# Redesigning a minibinder against a Streptomyces α/β hydrolase

The target is an α/β hydrolase from Streptomyces, possibly one domain of a larger protein.

Target sequence: MPAGAPASPATPRTTRLPDVTTAAERYARQPDDHHLRALTLAAAPWNFRPSALADGRALLADLAYCHDAVAWAEAHFDDGYRARWQPETLPTLILGGAQDHVVDQRIWQDQPGFHGPHILHRRIADAGHFPWVENPGAIRTAFADLTARLDLPG

The binding site comprises an edge β-strand and the helices and loops around it. The binder is a 65-residue miniprotein.

Starting binder sequence: SEERTRRIYSRFLAALKEASRSIRFLDPDSEPSSESGFYLLPDPDSGSPLFAFYDKEDKVLIILF

The two are predicted to dock like this:
């Protein structure tokens, strides 16, 4: 889910953003794209540091929202779902925000399948869940690093 | 090249805007090979999905955590 929907759960310390509670109740009563968008926008302060919040809101406002995709995922990804997927041969860039305290980066760091000569790891400084918003310069550099490897003879 | 970087990044950003309408589910035993776009990948530790952008033009993956 590229939108901020995973941030809707009451994980933040307060969980008492009144706009989020209201938007979540409205979405629960009438699950559709409009109310999903409203919930995601209301939850923006959970997903962006204050200095990036205006840019984060602009990003979230411009996304396409599809409630049916959320509902499909909720119905099909449960405790019994298991996968062995890993990037085997494709040149791969793995991105994570250095200040993303929600996702434990050790999850993939300890998995052998996410390491190899074809895989670049880039921790993006001063960024959390949406590093292309919070540090676009570092993101462009990471993409340049990836393409530089594609250009090598060899 | 700067041009290749720009094209991949532009396609990545465009796909981000439409990901929820066009997300694909990856066969657990394969890599993406035919269509550019975002794919759901199971998080290996938690079972939660991960998002990966596949760019068929340059045959690269961008994995987001």
């Amino acid at each position: 889910m590229p939108a901020g929907a995973p941030a809707s759960p009451a994980t933040p310390r307060t969980t008492r953003l009144p706009d989020v509670t209201t938007a979540a109740e409205r979405y629960a009563r009438q699950p559709d794209d409009h109310h999903l968008r409203a919930l995601t926008l209301a939850a923006a302060p959970w997903n962006f540091r204050p200095s990036a919040l205006a840019d984060g809101r602009a990003l979230l406002a411009d996304l396409a929202y599809c409630h049916d995709a959320v509902a499909w995922a909720e119905a099909h990804f449960d405790d019994g779902y298991r996968a062995r997927w890993q990037p085997e041969t494709l040149p791969t860039l793995i991105l994570g925000g250095a200040q993303d305290h929600v996702v434990d980066q050790r999850i993939w760091q300890d998995q052998p399948g996410f390491h190899g000569p074809h895989i670049l790891h880039r921790r993006i400084a001063d960024a959390g869940h949406f590093p292309w918003v919070e540090n676009p310069g570092a993101i462009r550099t990471a993409f340049a690093d990836l393409t530089a490897r594609l250009d090598l003879p060899g | 090249s700067e041009e290749r970087t720009r094209r991949i990044y532009s396609r990545f950003l465009a796909a981000l805007k439409e990901a929820s309408r066009s997300i694909r589910f990856l066969d657990p035993d394969s890599e993406p090979s035919s269509e550019s776009g975002f794919y759901l990948l199971p998080d290996p530790d938690s079972g939660s999905p991960l998002f990966a952008f596949y760019d068929k033009e340059d045959k690269v993956l961008i994995i987001l955590f």

Initially, the binder's first helix lies across the target's Phe143, while its third strand pairs with the target's backbone from Pro91 to Leu95. All structures, and all verdicts on binding, come from computation rather than measurement. Each step mutates the working design, the best binder so far, and is compared with it.

## 1. Position 47

With aspartate in place of Gly47, predicted binding stays level. The binder's loop glycine has no lasting contact with the target, and aspartate only grazes the target's Phe77. A charge this peripheral probably matters little. Gly47 stays.

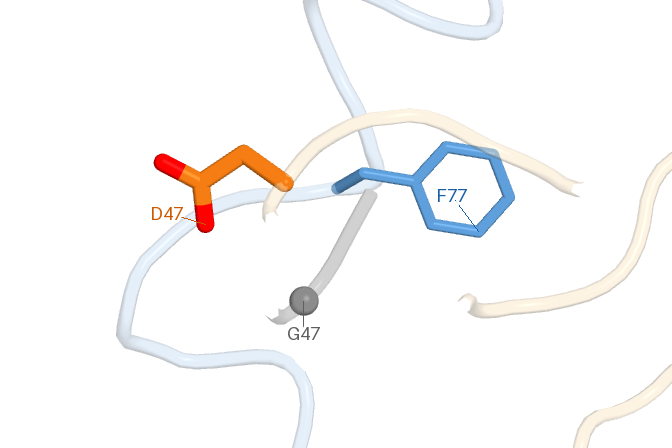
Aspartate in place of Gly47 near the target's Phe77, with the old residue gray, the new one orange and target residues blue. The close-ups each come from a single predicted structure, whose polar contacts are dashed; the text counts only contacts that most of the models share.

## 2. Positions 9 and 13

After introducing histidine in place of Tyr9 and phenylalanine in place of Leu13, the binder is expected to match the working design in affinity. Both lie in its first helix. Histidine keeps tyrosine's contacts with the target's Arg140 and Phe143 but loses Ile139. Phenylalanine rests against the target's Trp132 and Ile139, whereas leucine merely brushes Trp132. The effects may cancel, and neither mutation is kept.

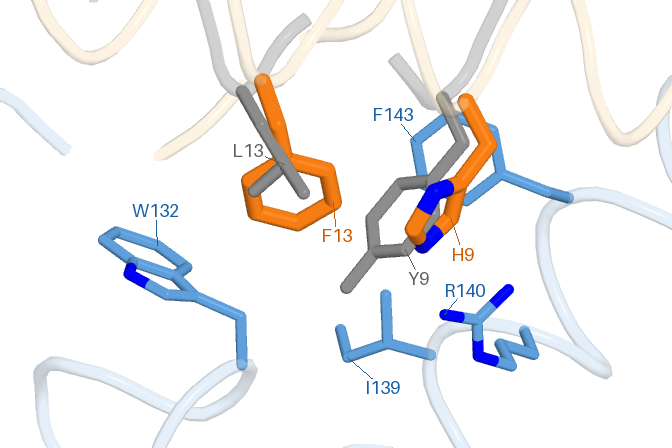
Histidine in place of Tyr9 and phenylalanine in place of Leu13, with the target's Trp132, Ile139, Arg140 and Phe143.

## 3. Position 45

The variant with glycine in place of Asp45 probably stays level with the working design in modelled affinity. This loop position trades a faint contact with the target's Ile107 for one with Gln111, suggesting that the carboxylate contributes little. Asp45 remains.

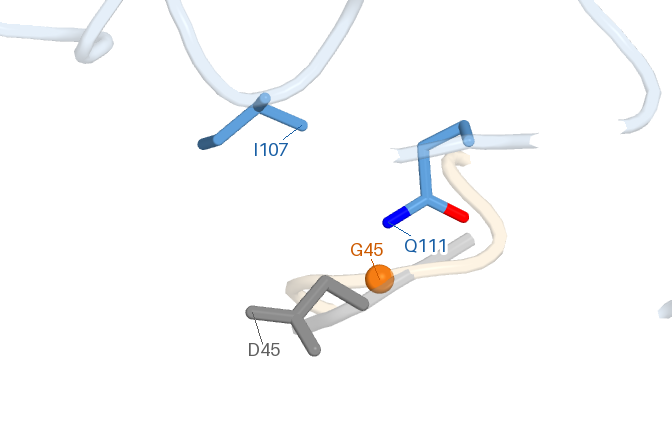
Glycine in place of Asp45, with the target's Ile107 and Gln111.

## 4. Position 19

Given phenylalanine in place of Ala19, computed binding is about the same. The loop alanine touches the target's Pro2, but the larger ring finds no steady partner. The added hydrophobic surface apparently goes unused, and alanine is retained.

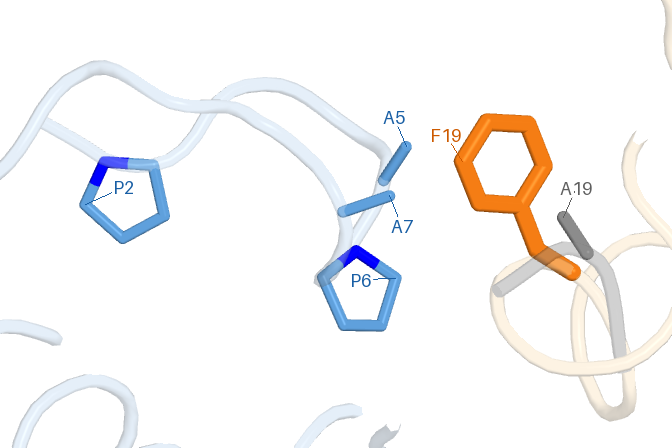
Phenylalanine in place of Ala19, with the target's Pro2, Ala5, Pro6 and Ala7.

## 5. Position 18

Leucine in place of Glu18 brings a predicted loss of affinity. Both side chains only skim the target's Ala64 from a binder loop. The binder's Phe51 leaves the target's Met1, but that also happens harmlessly in steps 1 and 3, so the contacts do not explain the loss. The mutation is dropped.

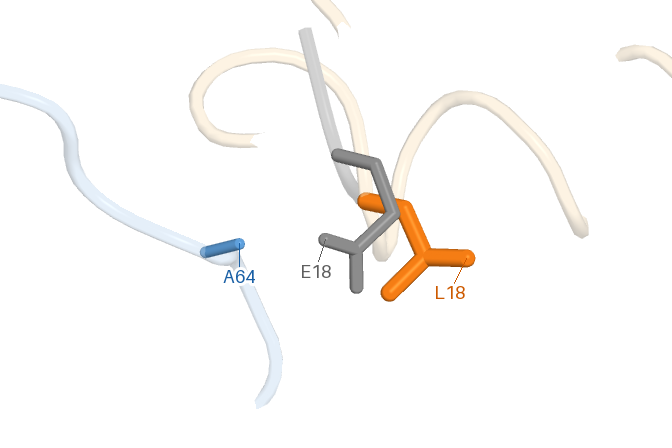
Leucine in place of Glu18 near the target's Ala64.

## 6. Position 61

With lysine in place of Leu61, modelled affinity sinks far below that of the working design. This third-strand residue still lies against the target's Trp85, Leu90 and Thr92 and keeps its backbone hydrogen bonds to Pro91 and Leu93. The likely cost is placing a charge in largely nonpolar surroundings, where it must shed water without compensation. The binder's Leu26 and Glu31 also lose contacts. Leu61 stays.

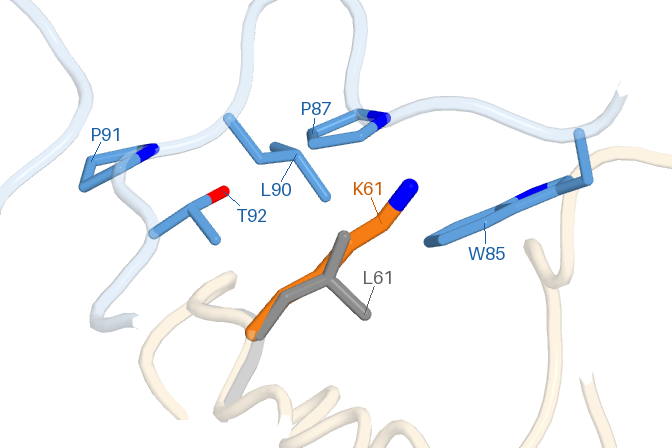
Lysine in place of Leu61 among the target's Trp85, Pro87, Leu90, Pro91 and Thr92.

## 7. Position 43

Predicted binding rises with glycine in place of Asp43. Aspartate grazes the target's Ile107 and glycine grazes Ala83, so the larger changes lie elsewhere. The binder's Pro44 gains contact with the target's Trp108, and its Phe25 with Ala69, although its Glu31 loses hydrogen bonds. Removing a charged side chain and freeing the backbone may let the loop settle better. Gly43 enters the working design.

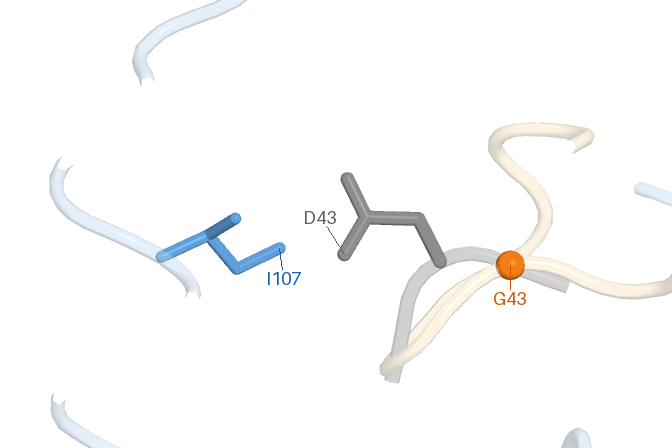
Glycine in place of Asp43, with the target's Ile107.

## 8. Positions 43 and 63

After introducing histidine in place of Gly43 and proline in place of Ile63, the binder is expected to lose affinity. Histidine reaches the target's Ile107. Proline, in the third strand, preserves contact with the target's Thr92 and Ile94, but it has no amide hydrogen, and the backbone bond to Leu93 disappears. Weaker strand pairing is a plausible cause, though losing glycine may also matter. Both mutations are discarded.

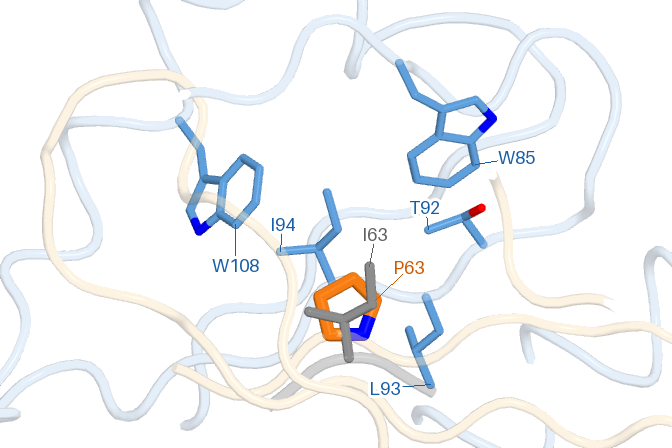
Proline in place of Ile63, with the target's Trp85, Thr92, Leu93, Ile94 and Trp108.

## 9. Positions 41 and 58

The variant with histidine in place of Leu41 and proline in place of Asp58 is predicted to fall below the working design. Histidine, in the first strand, still meets the target's Trp85 and adds a backbone hydrogen bond to Tyr81. Proline, in a loop, lies closer against the target's Leu150 than aspartate does. However, the binder's Pro42 and Leu50 lose their packing against Trp85. Neither mutation can be blamed alone, and neither is kept.

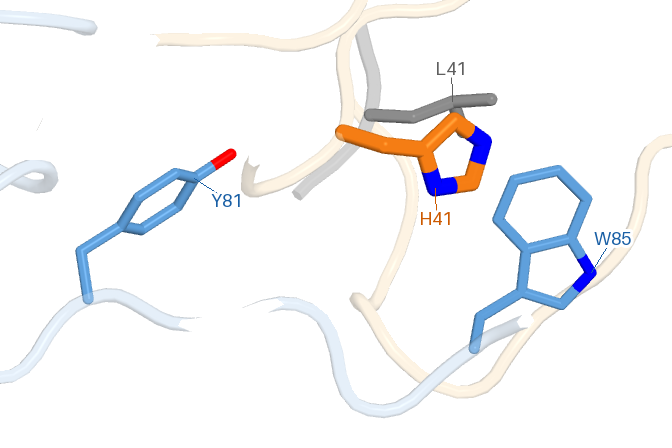
Histidine in place of Leu41, with the target's Tyr81 and Trp85.

## 10. Position 18

With threonine in place of Glu18, computed binding stays level, although the faint contact with the target's Ala64 vanishes. Together with step 5, this suggests an exposed position that accepts polar side chains more readily than leucine. Glu18 remains.

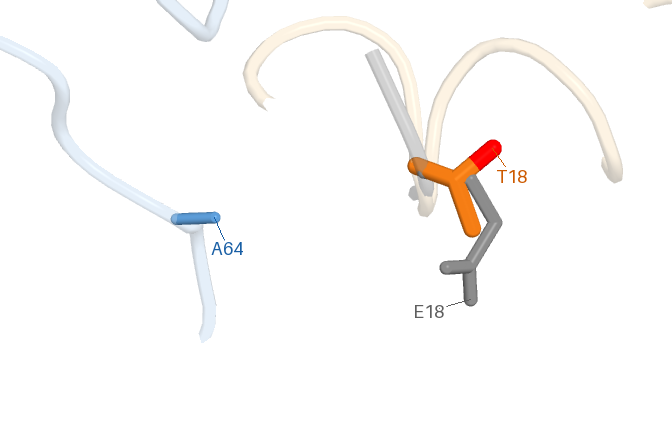
Threonine in place of Glu18, with the target's Ala64.

## 11. Positions 40 and 51

Glutamate in place of Leu40, together with tyrosine in place of Phe51, gives a predicted gain in affinity. Both strand positions actually loosen their contacts. Leucine rests on the target's Trp72, whereas glutamate only brushes Phe77 and Tyr81, and tyrosine sits more lightly than phenylalanine on the target's N-terminus. Meanwhile, the binder's Pro49 gains the target's Tyr81, and its Ile63 gains Trp108. The benefit may be indirect and cannot be assigned to either mutation. Both are carried forward.

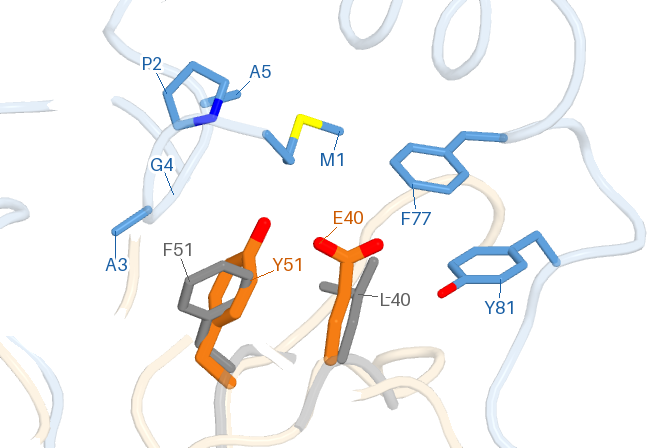
Glutamate in place of Leu40 and tyrosine in place of Phe51, with the target's Met1 to Ala5, Phe77 and Tyr81.

## 12. Position 40

The variant with proline in place of Glu40 rises above the working design in modelled affinity. Glutamate's marginal contacts give way to packing against the target's Ala69. The binder's Phe25 also regains Ala69 and Trp72, lost in step 11, and its Pro28 meets the target's Phe77. A compact, rigid ring probably helps seat these segments against the nonpolar surface. Pro40 is adopted.

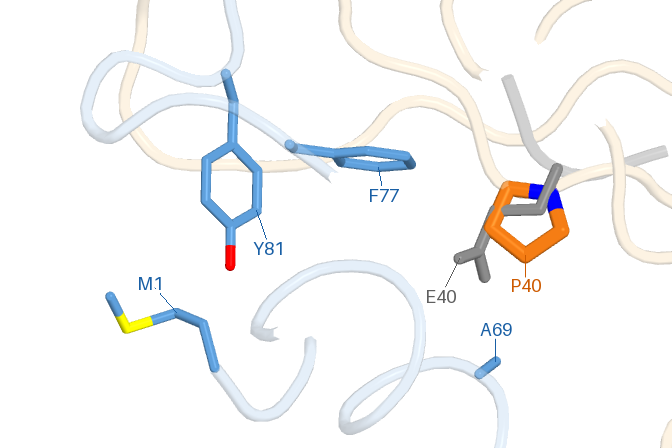
Proline in place of Glu40, with the target's Met1, Ala69, Phe77 and Tyr81.

## 13. Position 41

Given phenylalanine in place of Leu41, predicted binding drops sharply. The ring keeps the target's Trp85 and adds Phe114, but the binder's Leu50 loses Trp85, its Pro42 loses Arg82 and its Pro28 loses Phe77. Leu50 also lets go in step 9, so a ring at position 41 may disturb neighbors that branched leucine accommodates. Leu41 stays.

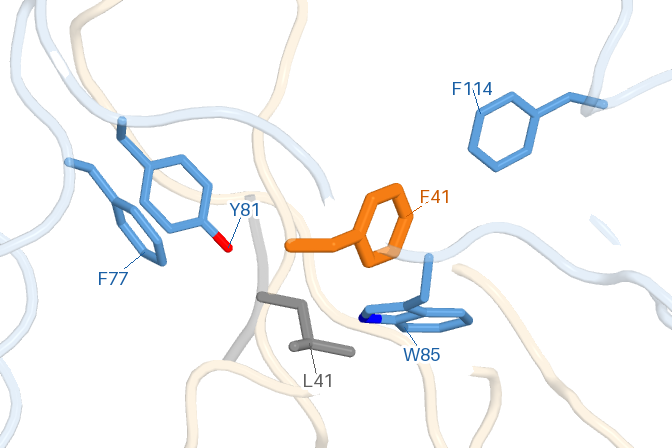
Phenylalanine in place of Leu41, with the target's Phe77, Tyr81, Trp85 and Phe114.

## 14. Position 20

After introducing glycine in place of Ser20, the binder shows a computed loss of affinity. Both residues lightly touch the target's Ala64 and Cys66, so local contacts offer no explanation. Added flexibility may unsettle the binder's loops, as its Pro28, Pro42 and Pro44 all lose contacts. Serine is retained.

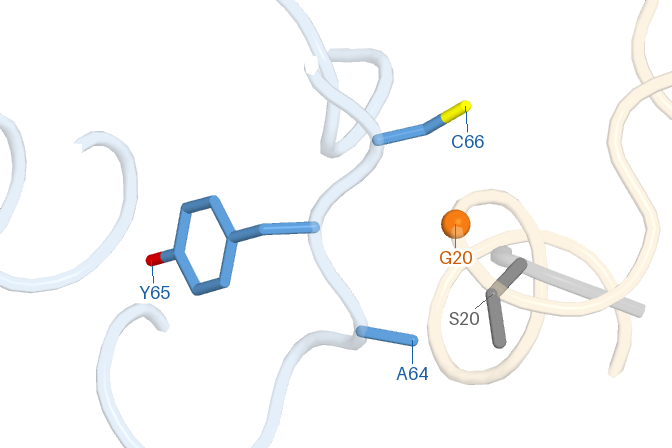
Glycine in place of Ser20, with the target's Ala64, Tyr65 and Cys66.

## 15. Position 42

The variant with valine in place of Pro42 is expected to bind more weakly than the working design. The loop proline nestles among the target's Phe77, Tyr81, Arg82 and Ala83, and its backbone hydrogen-bonds to Trp85. Valine keeps only Arg82 and picks up Ile107, while the binder shifts on the target and its Pro44 leaves Ile107 and Trp108. Proline probably fixes a loop shape that fits this surface, and it stays.

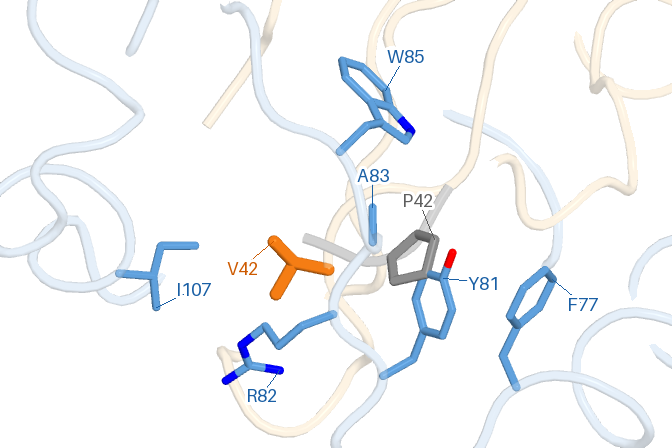
Valine in place of Pro42, with the target's Phe77, Tyr81, Arg82, Ala83, Trp85 and Ile107.

## 16. Position 65

With asparagine in place of Phe65, predicted binding drops. The binder's terminal phenylalanine covers the target's Val103, Ile107 and Trp108, with a backbone hydrogen bond to Gln105. Asparagine only grazes the target's Leu95, Gly96 and Gly97, and seems too small and polar for the hydrophobic patch. Phe65 is kept.

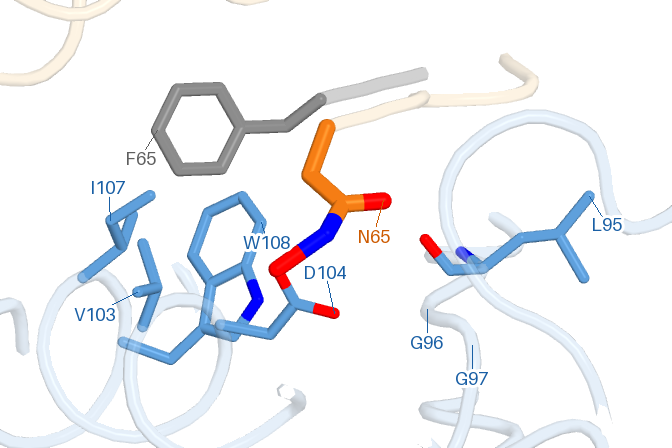
Asparagine in place of Phe65, with the target's Leu95 to Gly97, Val103, Asp104, Ile107 and Trp108.

## The final design and what the target favors

The best design comes from step 12 and differs from the start at Pro40, Gly43 and Tyr51. It is predicted to bind far better, with a confidently modelled interface.

Final binder sequence: SEERTRRIYSRFLAALKEASRSIRFLDPDSEPSSESGFYPLPGPDSGSPLYAFYDKEDKVLIILF

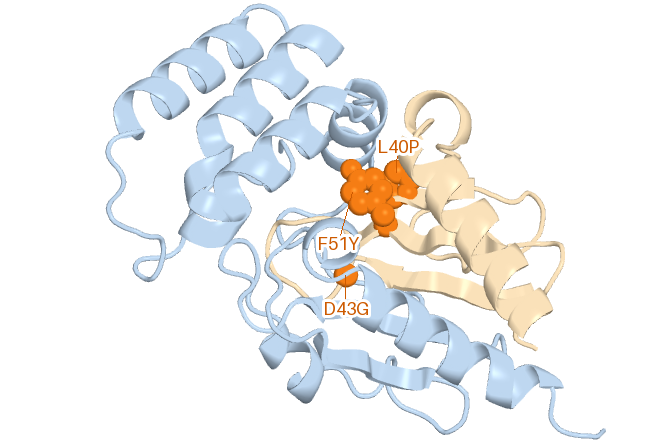
The final complex, with the target pale blue, the binder pale orange and the side chains that differ from the start as orange spheres.

The predictions favor a hydrophobic binder strand paired with the target's edge strand. It needs an intact backbone at Ile63, a nonpolar side chain at Leu61 and a large hydrophobic one, such as Phe65, over the target's Val103, Ile107 and Trp108. The binder's first helix covers the target's Phe143, and its Arg4 forms a salt bridge with Asp151, though neither interaction is tested in isolation.

Against the target's surface from Ala69 to Trp85, shape appears decisive. The favored binder residues are rigid prolines at 40 and 42, leucine at 41 and glycine at 43, whose backbone finally hydrogen-bonds to the target's Tyr81 and Ala83. Binder positions 19, 45 and 47 tolerate the substitutions tried.

The predictions argue against a positive charge at binder position 61, an aromatic ring at 41, valine at 42, a small polar residue at 65, leucine at 18 and glycine at 20. Proline at 63 is also suspect. An added contact does not ensure better predicted binding when neighboring residues lose theirs.